The target is an F-box associated domain-containing protein from Caenorhabditis nigoni.

Target sequence: MFNWISTRQKSVKKFDLLLNHIKDSDLNYFFENIKVTDTLEMNVLPSLEYRPQCCQQLDTIDCQNVFWWRVEHFLMFDCRKIMLEDTHLTNDNIVWLLECWMDGSGLKRLQKMAINGNNLNRNVIVRKVKHILLDREAISAMSESVIPEIADGGAMIEREDGVKAIIPFILPGRMVFRQFELYVLDKPNQQE

Starting minibinder sequence: MREEIIEKIKELIRIQEELMAENGATENSVEDLKRLKDYLKQYKAGEIPDEIILHKLGAFQIVE

A model of the two together, with the target as the first chain:
Amino acid sequence: MFNWISTRQKSVKKFDLLLNHIKDSDLNYFFENIKVTDTLEMNVLPSLEYRPQCCQQLDTIDCQNVFWWRVEHFLMFDCRKIMLEDTHLTNDNIVWLLECWMDGSGLKRLQKMAINGNNLNRNVIVRKVKHILLDREAISAMSESVIPEIADGGAMIEREDGVKAIIPFILPGRMVFRQFELYVLDKPNQQE
Amino acid sequence: MREEIIEKIKELIRIQEELMAENGATENSVEDLKRLKDYLKQYKAGEIPDEIILHKLGAFQIVE
């Protein structure tokens, strides 16, 4: 399926990979041969043992059926916006990832993360990282931009260079699909 | 099982629409509603196995 695209076009800005089932070898061929420079949307079902052998740096990834996604893949793709569904990630995986972000060793481009997984509990994650709880008024005072998902408050974490991010509260009267979300408030300091 | 799963997806859609009407929509709630409607379409078309759709539906959590 992908051979035609690779032969004619080696790089695309946006790509939607919307297949019901896919062989692991075809998915590897995609990652190895089709460069996506901005947005990758995926809804494919590889084997449960799937492991990507290479990766691409993207702006945005939005993937379903990513039970194969391991914590190291966040660093390999290094996206600004990461939306993942059906992960098998653990709370400790997310804590480790947040610590990498906070100490500046990874995810320097990150702006938004939204992760679905049955093994995730936002409150357990928040309790394991250094944070400050902020209400609606405090959030409003920190940002000129309105991000509806954090407008009612959340747990604030801070990167070593002062960049702040919010893990939103889970509000009563909502149906929650993404057990963990993170929204980075400030643009990175360009003096790094 | 198939009819039960279809009715579960429809129930989640109805609940999401009611919650959005009561509490206001956000970008995430609009996307989640679209996802549920896509699940219904895809499942009816035989594109998602039962065990996978059940896993996806189990991730939707209603907060009291």

All structures and binding outcomes described here come from computation rather than measurement.

## Mutant 1: positions 28, 31 and 47

This mutant changes N to T at position 28, E to A at position 31 and E to L at position 47, and is predicted to bind about as well as the starting sequence. In the binder's second helix, N28 hydrogen-bonds to target E149, E181 and Y183. Threonine keeps the bonds to E149 and Y183 but loses the one to E181 and the packing against E149. The other two positions hardly reach the target before or after. The starting sequence remains the parent.

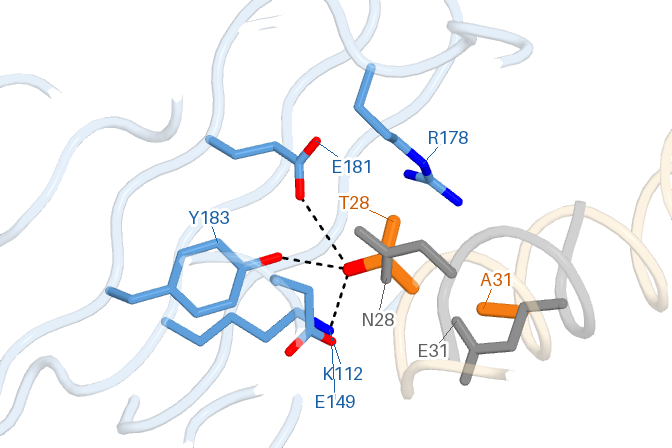
N to T at position 28 and E to A at position 31 near target E149, R178, E181 and Y183, with old side chains in gray, new ones in orange and target residues in blue. Each close-up shows one of several predicted models, with close polar atoms joined by dashes; some don't hold up in repeat predictions, and the text doesn't count them.

## Mutant 2: position 56

With K to N at position 56, the binder is predicted to bind far worse, and no reliable complex emerges. From the third helix, K56 forms a salt bridge with target D86 and hydrogen-bonds to target Q64 and N65. Asparagine is shorter and uncharged, so it probably cannot serve this acidic, polar patch. The lysine stays.

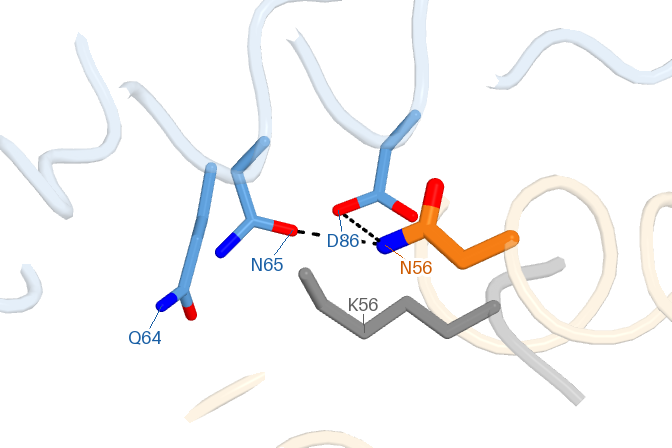
K to N at position 56, with target Q64, N65 and D86.

## Mutant 3: positions 27, 61 and 64

Combining E to Y at position 27, Q to L at position 61 and E to F at position 64 leaves predicted binding about the same. Tyrosine removes a negative charge near target E149, and its backbone hydrogen-bonds to that residue. Position 61, in the binder's strand, pairs with target V176 through backbone atoms, which leucine supplies just as glutamine does. Position 64 only grazes the target either way. The parent sequence is unchanged.

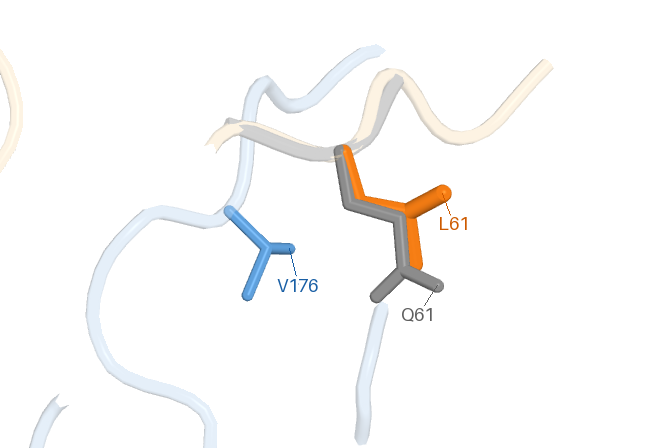
Q to L at position 61, with target V176.

## Mutant 4: positions 55 and 59

The mutant with H to Y at position 55 and A to F at position 59 is predicted to bind worse. In the parent's third helix, H55 lies against target D86 and N118 and hydrogen-bonds to the latter, while A59 sits against target F177. The mutant cannot be placed with confidence. A rigid ring may crowd the space around position 59, but the two effects are not separated, and neither substitution is kept.

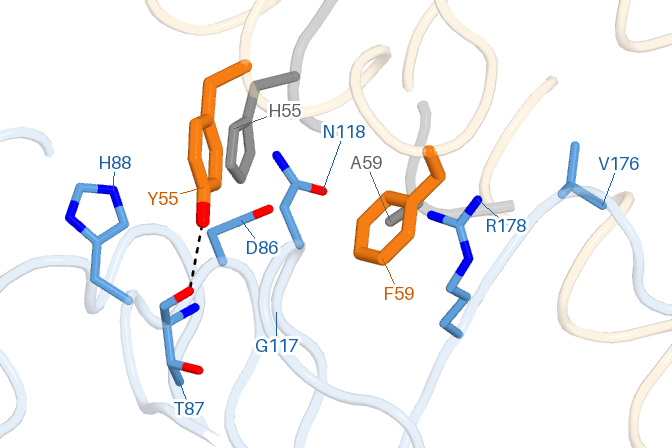
H to Y at position 55 and A to F at position 59, with target D86, H88, G117 and N118.

## Mutant 5: positions 55 and 56

Changing H to D at position 55 and K to R at position 56 gives a mutant predicted to bind worse, again without a dependable structure. Both original residues contact target D86. Aspartate would put a like charge beside it, and arginine would replace lysine's compact charged tip with a broad, flat one. Either could contribute, and both are dropped.

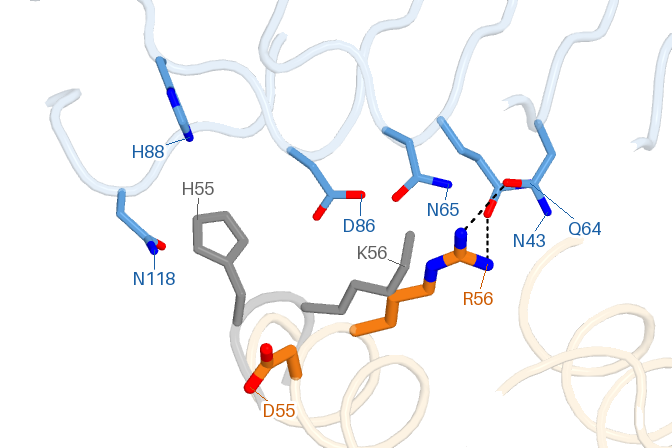
H to D at position 55 and K to R at position 56, with target Q64, N65, D86 and N118.

## Mutant 6: positions 28 and 56

Here N to Y at position 28 accompanies N in place of K at position 56, and the binder is predicted to bind far worse. The bound arrangement is too uncertain to read contacts from. Giving up the lysine that pairs with target D86 is already this costly in mutant 2, so little can be concluded about tyrosine near target E149. The parent sequence stands.

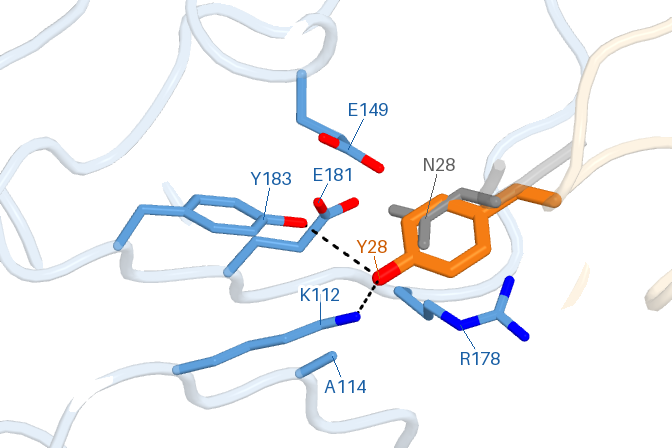
N to Y at position 28, with target E149, R178, E181 and Y183.

## Mutant 7: positions 27, 32 and 59

This mutant carries E to L at position 27, D to N at position 32 and A to Q at position 59, and is predicted to bind better. Leucine removes the like charge near target E149 without making a lasting contact. Position 32 trades its salt bridge to target R178 and its packing on F177 for a hydrogen bond to the backbone of target M175. Q59 keeps alanine's contacts with target F177 and Q179 and adds hydrogen bonds to the side chain and backbone of target D86.

Binder T26 and N28 lose contacts with target P148 and E149, which suggests those contacts are dispensable. No single substitution can be credited, and all three enter the new parent sequence.

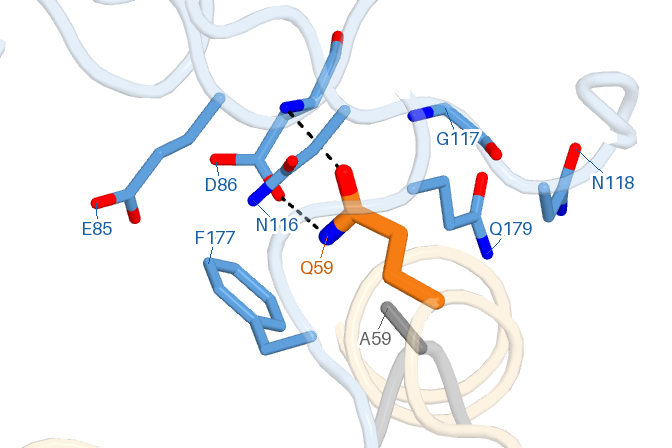
A to Q at position 59, with target D86, G117, F177 and Q179.

## Mutant 8: positions 19, 56 and 61

With L to E at position 19, K to A at position 56 and Q to Y at position 61, the design is predicted to bind far worse. No trustworthy complex is obtained. Glutamate puts a charge where the first helix packs against target R174 and M175, and alanine cannot form the salt bridge to target D86. Tyrosine could in principle keep the backbone pairing with target V176. The missing lysine is a likely cause, though it is not isolated here. None is retained.

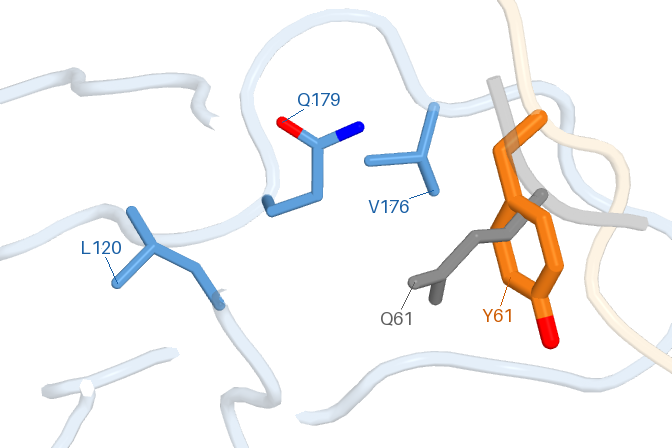
Q to Y at position 61, with target L120, V176 and Q179.

## Mutant 9: position 52

Substituting I to V at position 52 makes no clear difference to predicted binding. In the parent sequence this third-helix residue rests on target F67, whereas valine rests on target L45. The hydrophobic patch seems to accept either branched side chain. Isoleucine is kept.

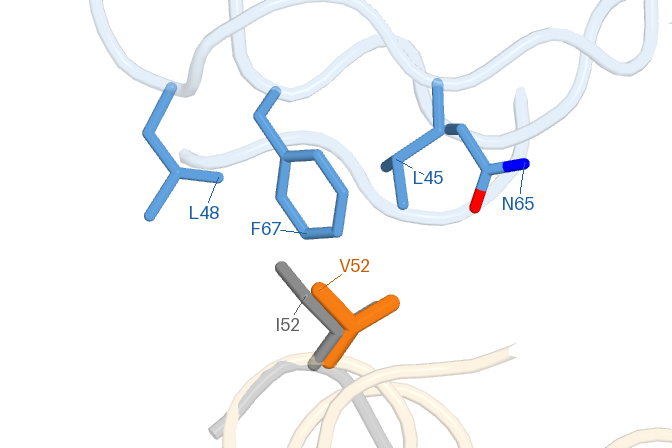
I to V at position 52, with target L45 and F67.

## Mutant 10: position 56

On its own, K to R at position 56 is predicted to bind worse. Arginine keeps the salt bridge and packing with target D86 and the hydrogen bond to target N65, so the contacts do not explain the decline. The site may suit lysine's size and shape as well as its charge. The parent keeps K56.

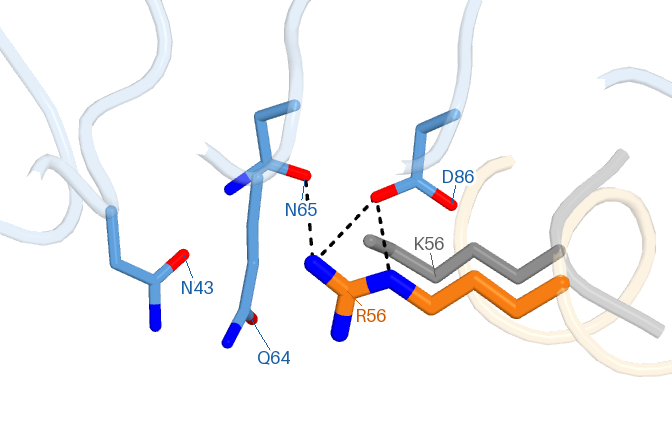
K to R at position 56, with target N43, Q64, N65 and D86.

## Mutant 11: positions 61 and 64

The pair Q to P at position 61 and E to D at position 64 is predicted to bind far worse. Position 61 still has a backbone bond to target V176, and position 64 remains peripheral. Elsewhere, despite a couple of new contacts, binder L19, N23 and I52 lose their hold on target M175, G173 and F67, respectively. Proline lacks a backbone NH and restricts strand geometry, so it plausibly shifts the binder, although it is not tested alone. Both substitutions are discarded.

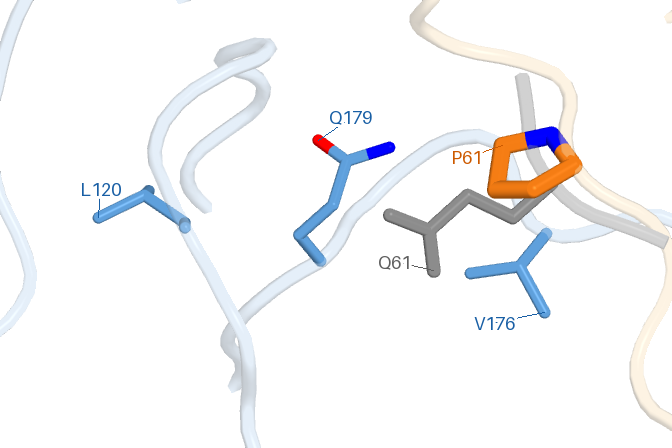
Q to P at position 61, with target L120, V176 and Q179.

## Mutant 12: positions 47 and 51

A mutant with E to Y at position 47 and E to I at position 51 is predicted to bind far worse, and its placement is uncertain. In the parent, loop residue E47 has no consistent target contact and E51 only brushes target L48. The contacts offer no explanation, and the parent sequence is retained.

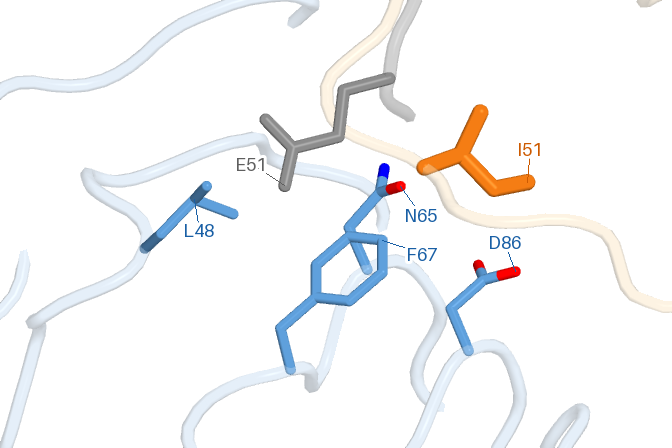
E to I at position 51, laid onto the parent's pose, with target L48, N65, F67 and D86.

## Mutant 13: positions 55 and 59

With H to Y at position 55 and Q to E at position 59, predicted binding is essentially level with the parent's. Tyrosine gives up contact with target F67 but reaches H88 and hydrogen-bonds to the backbone of T87 and N118. Glutamate adds bonds to target G117 and N118, yet loses the bond to the side chain of D86 and brings a like charge beside it. Gains and losses may cancel. Since a ring fits at position 55 here, phenylalanine at position 59 becomes the likelier problem in mutant 4. Neither substitution is adopted.

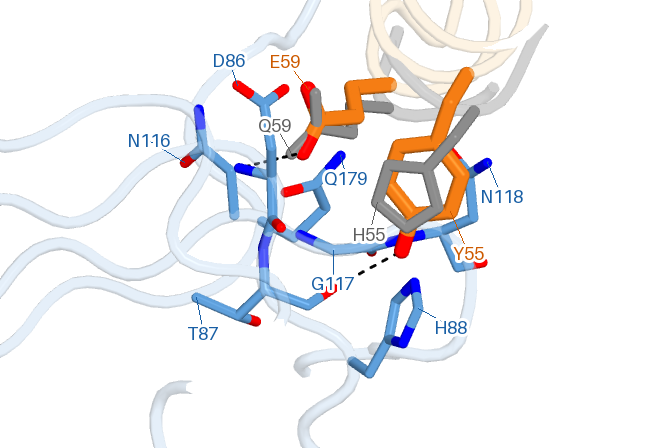
H to Y at position 55 and Q to E at position 59, with target D86, T87, H88, G117 and N118.

## Mutant 14: position 31

The single substitution E to Y at position 31 is predicted to bind better. Glutamate at this second-helix position makes no stable contact. Tyrosine lays its ring against target F177 and hydrogen-bonds to target E85, and binder R35 no longer sits close to the like charge of target R178. A ring with a polar tip appears well matched to neighboring aromatic and acidic residues. This becomes the parent sequence.

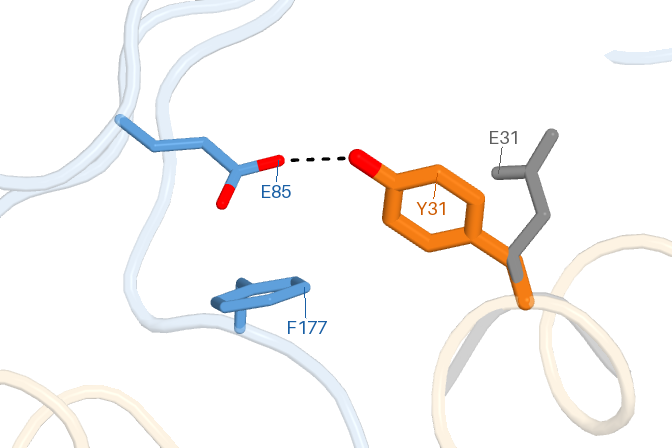
E to Y at position 31, with target E85 and F177.

## Mutant 15: positions 55 and 58

Introducing H to F at position 55 and G to Q at position 58 yields a mutant predicted to bind better. Phenylalanine keeps histidine's packing on target F67, D86 and N118, adds H88, and bonds to N118 through its own backbone. Glutamine supplies a side-chain hydrogen bond to N118, which glycine scarcely reaches, and may also steady the helix. Binder L19 loses contact with target R174. The gain belongs to the pair, and both are kept.

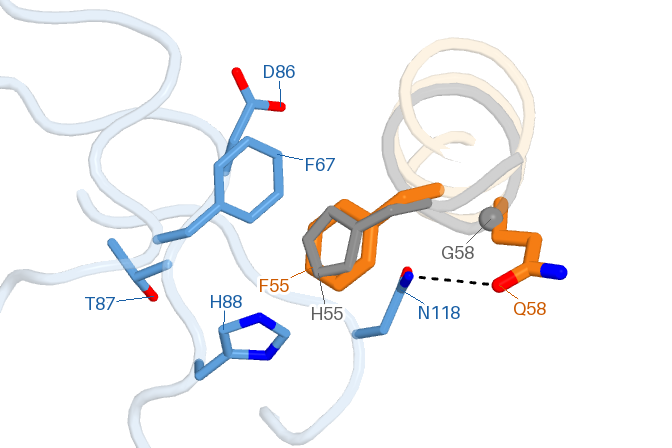
H to F at position 55 and G to Q at position 58, with target F67, D86, H88 and N118.

## The resulting design

Mutant 15 is the best design overall. It is predicted to bind far better than the starting sequence, with a confidently modelled interface, and carries the new binder residues L27, Y31, N32, F55, Q58 and Q59.

Final sequence: MREEIIEKIKELIRIQEELMAENGATLNSVYNLKRLKDYLKQYKAGEIPDEIILFKLQQFQIVE

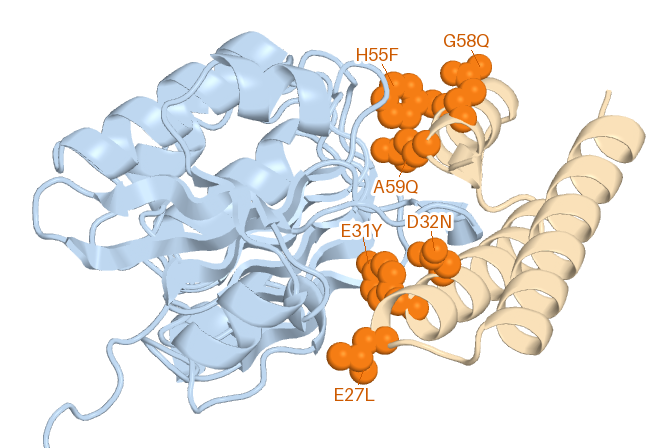
The whole final complex, with the target in pale blue, the binder in pale orange and side chains that differ from the start as orange spheres.

## What the predictions favor

The predictions favor a binder whose third helix holds the region around target D86 and N118. Lysine at position 56 is the clearest requirement, since even arginine is predicted to bind worse. Around it, the best design has an aromatic ring at position 55, neutral hydrogen-bonding glutamines at 58 and 59, and a branched hydrophobic residue at 52 against target F67. In the second helix, tyrosine at position 31 is the one individually demonstrated gain, linking target E85 and F177 alongside binder R35. Uncharged residues at 27 and 32 are favored as part of a group.

The binder's strand at positions 61 to 63 pairs with target G173, R174 and V176, while binder I15, Q16, F60 and I62 cover target M175. These contacts persist from start to finish and are worth preserving. The predictions argue against replacing K56 and, less directly, against proline in the strand, a bulky ring at position 59, or swapping both glutamates at 47 and 51 for hydrophobic residues.